The target was the HTH merR-type domain of the putative heat shock protein HspR from Streptomyces coelicolor.

Target sequence: VYVISVAAQLSGLHPQTLRQYDRLGLVSPDRTAGRGRRYSARDIELLRQVQQLSQDEGINLAGIKRIIEL

Starting antibody Fv, numbered sequentially along each chain: VH: QVQLVQSGAEVKKPGSSVKVSCKASGGTSTFRNANWVRQAPGQGLEWMGGISITYGLANYAQKFQGRVTITADKSTSTAYMELSSLRSEDTAVYYCARKERVGLRTTSGLYVWGQGTTVTVSS VL: QSVLTQPPSASGTPGQRVTISCSGSSSDFADLLVNWYQQLPGTAPKLLIYDNDKRPSGVPDRFSGSKSGTSASLAISGLQSEDEADYYCAAHDTVLLISVFGGGIKLTVL

Predicted starting complex, target first:
Amino acid sequence: VYVISVAAQLSGLHPQTLRQYDRLGLVSPDRTAGRGRRYSARDIELLRQVQQLSQDEGINLAGIKRIIEL
Amino acid sequence: QVQLVQSGAEVKKPGSSVKVSCKASGGTSTFRNANWVRQAPGQGLEWMGGISITYGLANYAQKFQGRVTITADKSTSTAYMELSSLRSEDTAVYYCARKERVGLRTTSGLYVWGQGTTVTVSS
Amino acid sequence: QSVLTQPPSASGTPGQRVTISCSGSSSDFADLLVNWYQQLPGTAPKLLIYDNDKRPSGVPDRFSGSKSGTSASLAISGLQSEDEADYYCAAHDTVLLISVFGGGIKLTVL
């Protein structure tokens, strides 16, 4: 598992964006009491897909949801 | 170096529409997103909207929703902004701009800017 | 609707360190990424700082950015006459993919 700073590096997203995705339920990492957010390898893979659509292409969350449901 | 080259200046009458183009040229880099920003004389910068070049999906600032249409042609690496029902206060320089990939991250800021297109709305 | 507030002007003398501020509402601003632009008269804006505190290639290290809570700052050390320009902060929502610009601040070098 990965802490948010490492997950941000691996996914190419800003840590603020990762916190936002968690709050919105788009990608929600595991949380252990007092340990903060922990991202799995599967979470990182999903975050990379979201990064491409959102940051590289400029597609908002609604558009991303439609594309990923394919 | 990748450049964004915009179409030339336009003079329009009130009530008409204008369509400005923005083409990536000067290299092999991918033109994946385009954003439109305008600036009226003596005024500040104003974001109008953006588009995914690959997917053709656009989003707009609330102020321009319903009057602006942003489109793209992936095959020519060109984005377009059309503003309808023109009024004198739409007189401005219209810029296209894009984000840039730096390492594994794409900037949230607009890194590459076109030269601007002056649109003048007068009777 | 996010609103970004910048003071209308600032000034400094050559060699001085100047700090330019930008503020927004606390709930919206904390989630946004802040970018800074320089605009010389008659030119397109130039990106100076992106994603709160990162410098594009070619921007001198005397330009630095920071963000906390409800405000962001652009610092210019070793102020030079060529730094006289308009400076804009902008906030970017990485979820909605919308942006908003502050009203701009004119920096005068005395």

All structures and effects on binding below were predicted by a model, so they are plausible estimates rather than measurements.

## Variant 1

VH Lys99, which only grazed target Gln55, became arginine. Owing to Lys99Arg, the modelled complex probably weakened, and the starting design remained the running best. The arginine could not be placed reliably, so the contacts offered no explanation.

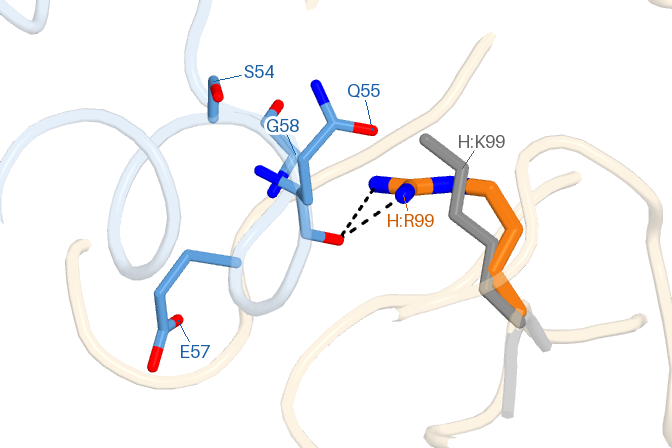
VH Lys99Arg, with the old side chain gray, the new one orange, and target Ser54, Gln55, Glu57 and Gly58 blue. Only one of the repeated predictions is pictured each time, with dashes for its possible hydrogen bonds; the description keeps to bonds found in a majority of the models.

## Variant 2

VH Ser52 hydrogen-bonded to target Glu57 and lay against Ile59. The Ser52Tyr variant was predicted to bind about as well as the running best and was not kept. Tyrosine lost the hydrogen bond but rested against Glu57 and Gly58, so packing by the ring may have compensated.

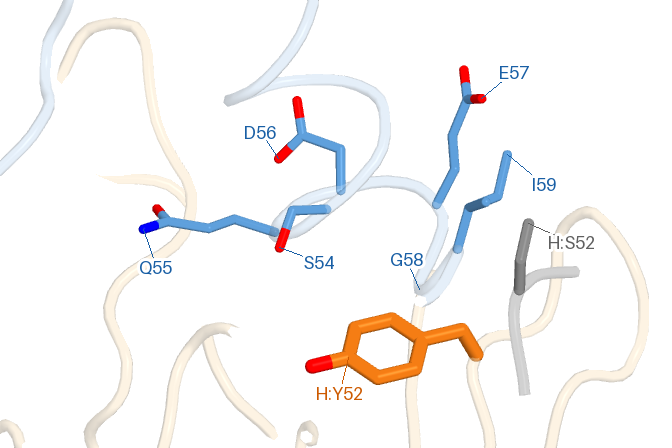
VH Ser52Tyr beside target Glu57, Gly58 and Ile59.

## Variant 3

VL Leu97, which lay against target Ser54, Gly58, Ile59 and Asn60, became glutamine. Due to Leu97Gln, the predicted interaction was reinforced, and the change was carried forward. Glutamine preserved the packing along the Gly58 to Asn60 loop and hydrogen-bonded to the backbone and side chain of Ser54. Its amide probably satisfied polar groups that leucine could only cover.

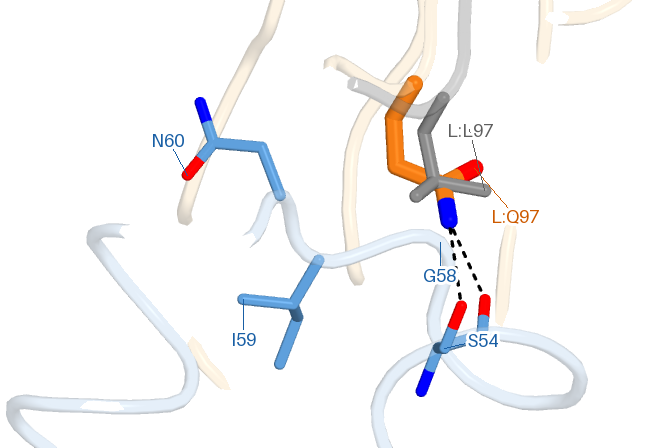
VL Leu97Gln beside target Ser54, Gly58, Ile59 and Asn60.

## Variant 4

VH Leu57Phe, VH Asn59His and VL Leu33Asn were combined. Leu57 had touched target Ile59, Asn59 had hydrogen-bonded to target Gly58 and Asn60, and Leu33 had brushed target Gln16. Owing to these changes, the modelled complex weakened, and none was kept. Phenylalanine reached further, to target Gly63 and Ile67, but histidine lost the hydrogen bonds and the new asparagine found no lasting partner. The polar losses may have outweighed the added packing.

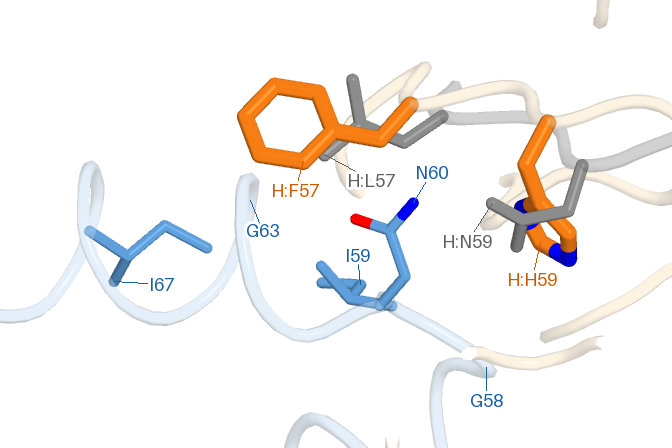
VH Leu57Phe and Asn59His beside target Gly58, Ile59, Asn60 and Ile67.

## Variant 5

VH Thr106 hydrogen-bonded to target Asp56 and, through its backbone, to Gln55. The Thr106Arg variant was much like the running best in predicted binding and was set aside. Arginine hydrogen-bonded to target Gln51 and formed a salt bridge with Asp56, while VH Arg101 lost its own bridge there. One arginine had apparently just replaced another.

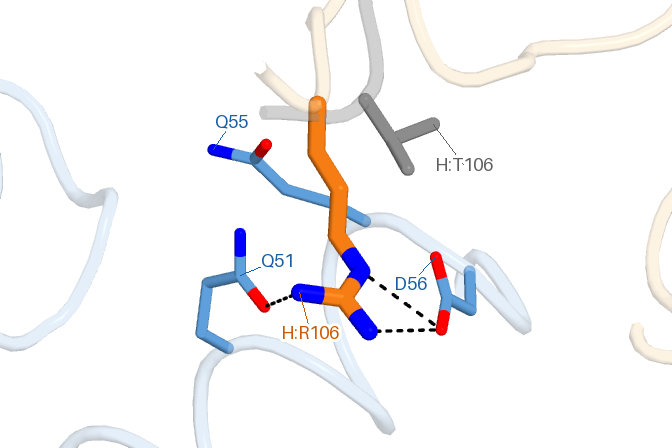
VH Thr106Arg beside target Gln51, Gln55 and Asp56.

## Variant 6

VH Tyr55, nestled against target Leu53, Glu57, Ile59 and Ile67, became leucine. Due to Tyr55Leu, the computed interaction was undermined, and tyrosine stayed. Leucine reached only Ile59, suggesting that this largely hydrophobic patch needed the breadth of an aromatic ring.

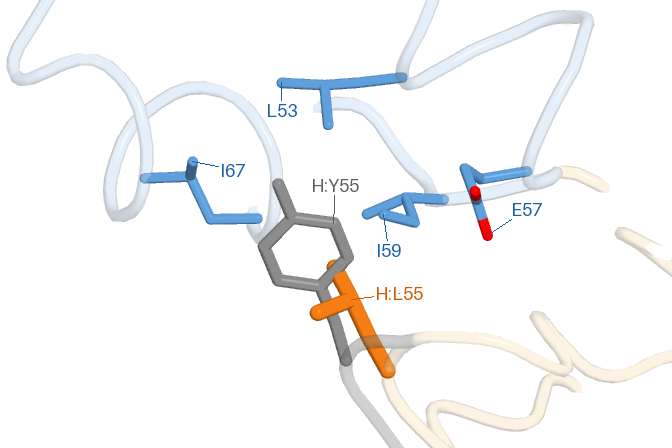
VH Tyr55Leu beside target Leu53, Glu57, Ile59 and Ile67.

## Variant 7

VH Lys99Arg, VH Arg105Phe and VL His92Tyr were made together. Lys99 had skimmed target Ser54, Gln55 and Gly58, Arg105 had touched target Gly12 and hydrogen-bonded to the Leu13 backbone, and His92 had lacked a stable contact. This variant was predicted to be a far stronger binder than the running best and replaced it.

Arg99 hydrogen-bonded to the target's Gln55 backbone, Phe105 lay across target Gln9, Gly12 and Leu13, and Tyr92 brushed target Ser54 and Gln55. A flat ring plausibly suited the surface left open by glycine, but no single change could be credited. Lys99Arg alone had probably been unfavorable, so it either depended on its surroundings or was carried by the other changes.

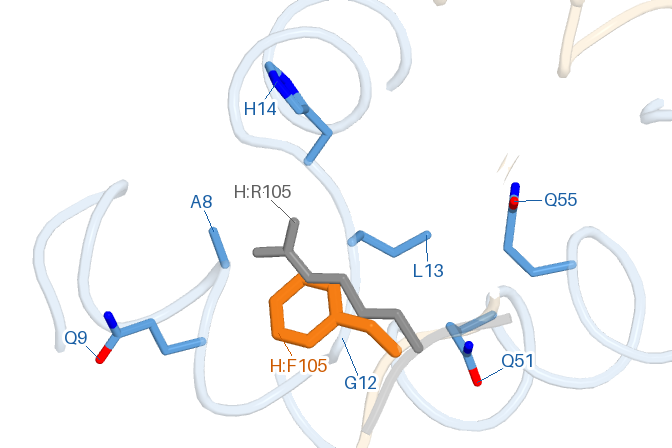
VH Arg105Phe beside target Gln9, Gly12 and Leu13.

## Variant 8

VL Ala30, whose backbone hydrogen-bonded to target Gln16, became glutamate. With Ala30Glu, the modelled complex held about as before, and alanine was retained. The hydrogen bond persisted, presumably because it did not involve the binder's side chain.

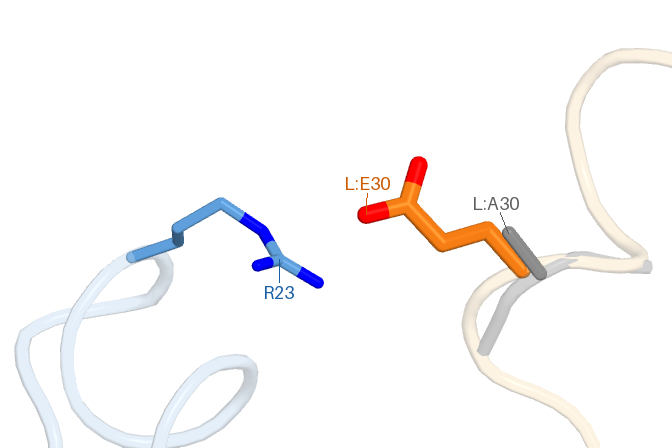
VL Ala30Glu beside target Arg23.

## Variant 9

VH Arg101 formed a salt bridge with target Asp56. The Arg101Trp variant was predicted to be a weaker binder than the running best and was dropped. Tryptophan hardly reached Asp56, and VH Arg32 switched its salt bridge from target Glu57 to Asp56. The neighboring acids were probably better served when each had a positive partner.

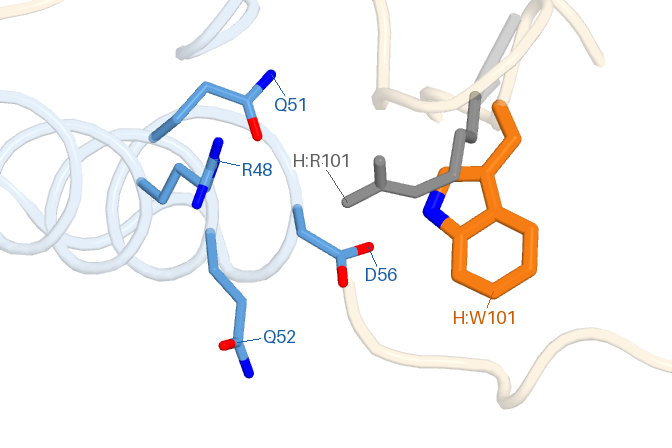
VH Arg101Trp beside target Gln51, Gln52 and Asp56.

## Variant 10

VH Ser52, hydrogen-bonded to target Glu57 and touching Ile59, became alanine. Due to Ser52Ala, the predicted interaction was undermined, and serine stayed. Alanine still touched both residues but could not form the hydrogen bond. Unlike tyrosine earlier, it presumably had too little surface to offset that loss.

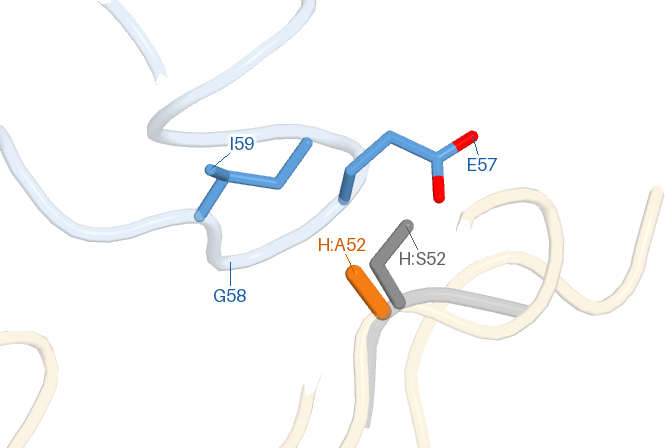
VH Ser52Ala beside target Glu57, Gly58 and Ile59.

## Variant 11

VL Asp31 became tyrosine. It had formed a salt bridge with target Arg23, touched Gln20 and hydrogen-bonded through its backbone to Gln16. Owing to Asp31Tyr, the computed complex weakened, and the change was discarded. Tyrosine lay against Gln20 and hydrogen-bonded to Arg23, but the salt bridge and the bond to Gln16 disappeared. A neutral hydroxyl was probably a poor substitute for the complementary charge.

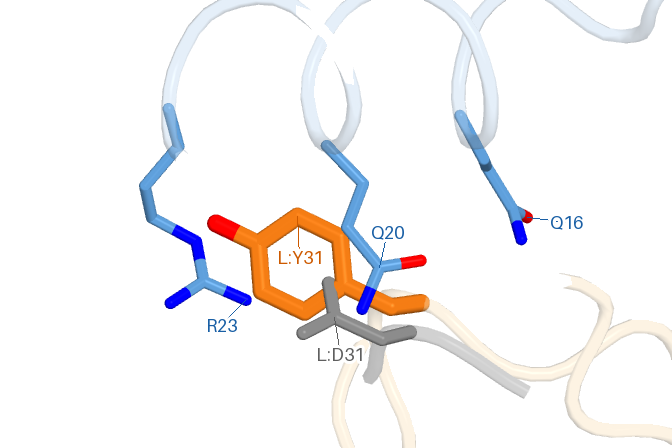
VL Asp31Tyr beside target Gln16, Gln20 and Arg23.

## Variant 12

VH Leu104 hydrogen-bonded through its backbone to target Gln51. The Leu104Lys variant was essentially no different from the running best in predicted binding and was not adopted. Lysine lost that bond and brought its positive charge near target Arg48. New hydrogen bonds from VL Thr94 to target Ser54 and Gln55 may have balanced the cost.

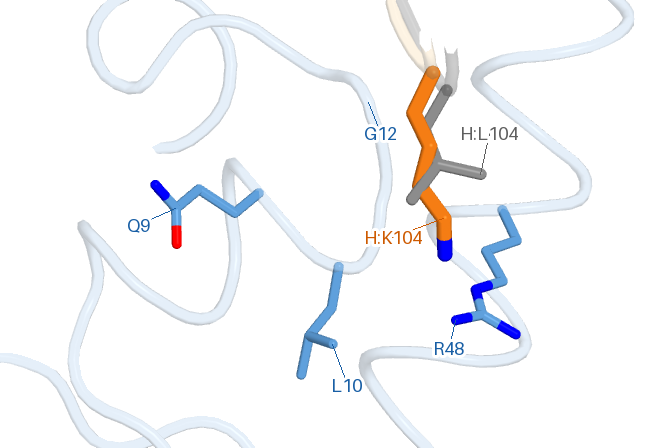
VH Leu104Lys beside target Gln9, Leu10 and Arg48.

## Variant 13

VL Thr94, in only light contact with target Thr17, Gln20, Ser54 and Gln55, became valine. Due to Thr94Val, the modelled interaction was reinforced, giving a new running best. Valine settled against Thr17, while VH Arg99 gained a hydrogen bond to the Ser54 backbone and VL Tyr92 gained one to Gln55. Exchanging a hydroxyl for a methyl group probably improved the local fit with little added bulk.

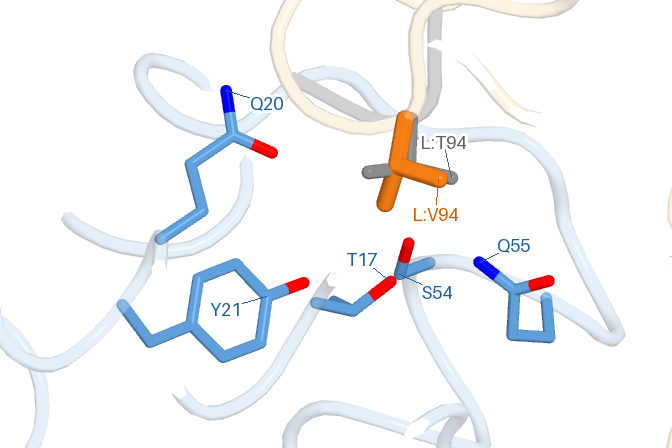
VL Thr94Val beside target Thr17, Gln20, Ser54 and Gln55.

## Variant 14

VH Ile53Arg, VH Leu104Asp and VL Gln97Ala were combined. Ile53 had grazed target Glu57, the Leu104 backbone had bonded to target Gln51, and Gln97 had bonded to target Ser54 while lining the nearby loop. Owing to these changes, the predicted complex weakened, and all were rejected. Arginine remained peripheral, aspartate made no lasting contact, and alanine touched only target Asn60. The lost hydrogen bonds were a likely cause, although the individual effects could not be separated.

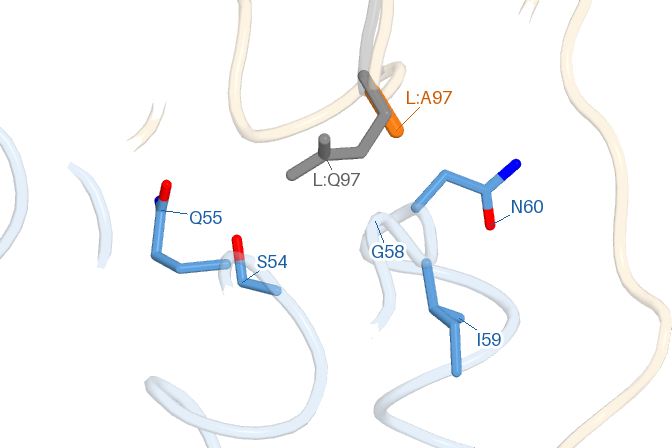
VL Gln97Ala beside target Ser54, Gly58, Ile59 and Asn60.

## Variant 15

VL received Asp51His, Tyr92His and Val95Leu. Asp51 had touched target His14, Tyr92 had hydrogen-bonded to target Gln55, and Val95 had rested against target Gln20, Leu24 and Leu61. This variant was predicted to bind more weakly than the running best and was not kept. His51 still touched His14, but His92 lost Gln55. Leu95 kept a backbone hydrogen bond with Leu61 while shifting its packing from that residue to target Tyr21. Losing the tyrosine's bond may have contributed.

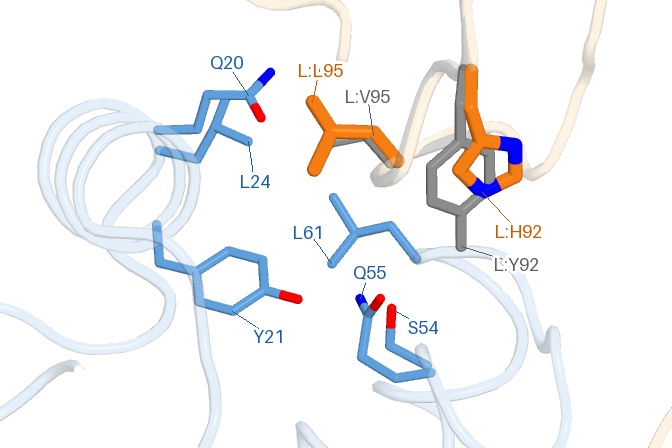
VL Val95Leu and Tyr92His beside target Tyr21, Leu24, Gln55 and Leu61.

## Variant 16

VL received Tyr92Leu, Val95Ile and Leu96Gly. Tyr92 had bonded to target Gln55, Val95 had touched target Gln20, Leu24 and Leu61, and Leu96 had brushed target Asn60. Due to these changes, the computed interaction was slightly undermined, and the running best stood. Leu92 lost Gln55, Ile95 kept valine's contacts and added target Tyr21, and Gly96 remained marginal. VH Arg101 also lost its salt bridge. The extra packing may have partly offset the polar losses.

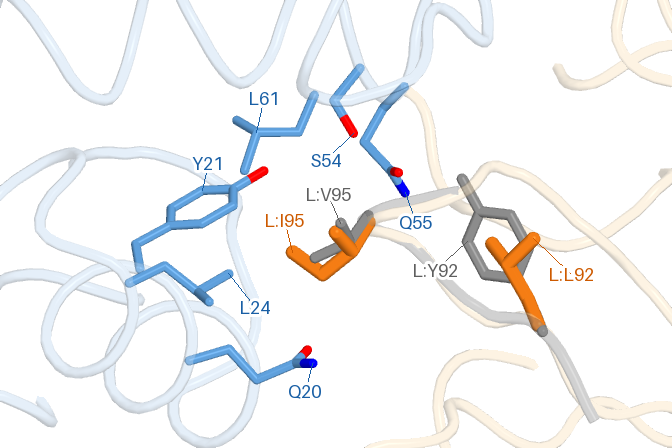
VL Val95Ile and Tyr92Leu beside target Tyr21, Leu24, Gln55 and Leu61.

## The final design

Variant 13 was the overall best, predicted to bind far more strongly than the starting design. It carried VH Lys99Arg and Arg105Phe with VL His92Tyr, Thr94Val and Leu97Gln.

Final sequence: VH: QVQLVQSGAEVKKPGSSVKVSCKASGGTSTFRNANWVRQAPGQGLEWMGGISITYGLANYAQKFQGRVTITADKSTSTAYMELSSLRSEDTAVYYCARRERVGLFTTSGLYVWGQGTTVTVSS VL: QSVLTQPPSASGTPGQRVTISCSGSSSDFADLLVNWYQQLPGTAPKLLIYDNDKRPSGVPDRFSGSKSGTSASLAISGLQSEDEADYYCAAYDVVLQISVFGGGIKLTVL

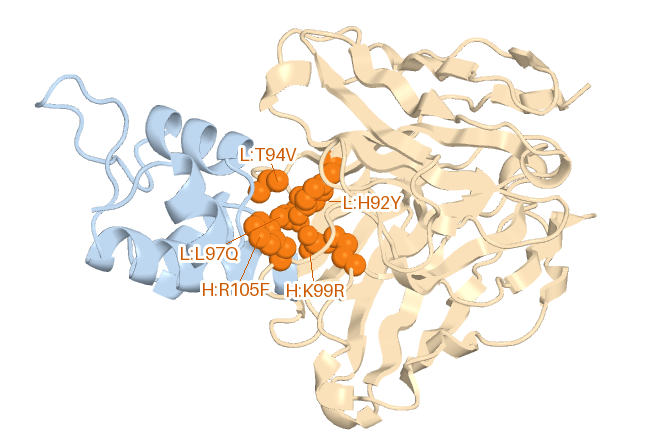
The final complex, with the target pale blue, the binder pale orange and the changed side chains as orange spheres.

In VH, the predictions favored a broad aromatic ring at position 55 over target Leu53, Ile59 and Ile67, serine at 52 bonding to target Glu57, and a positive charge at 101 facing target Asp56. In VL, they favored an acid at 31 facing target Arg23, a small nonpolar side chain at 94 against target Thr17, and an amide at 97 bonding to target Ser54. VH Arg99, VH Phe105 and VL Tyr92 were favored as a set, with the phenylalanine covering target Gly12 and the others bonding around target Gln55.

The predictions argued against shrinking VH Tyr55, reducing VH Ser52 to alanine, or replacing the salt-bridging VH Arg101 and VL Asp31 with aromatic residues. They also disfavored combinations that removed the hydrogen bonds of VH Asn59, VL Tyr92 or VL Gln97. Added charge at VH 104, VH 106 or VL 30 brought no predicted gain.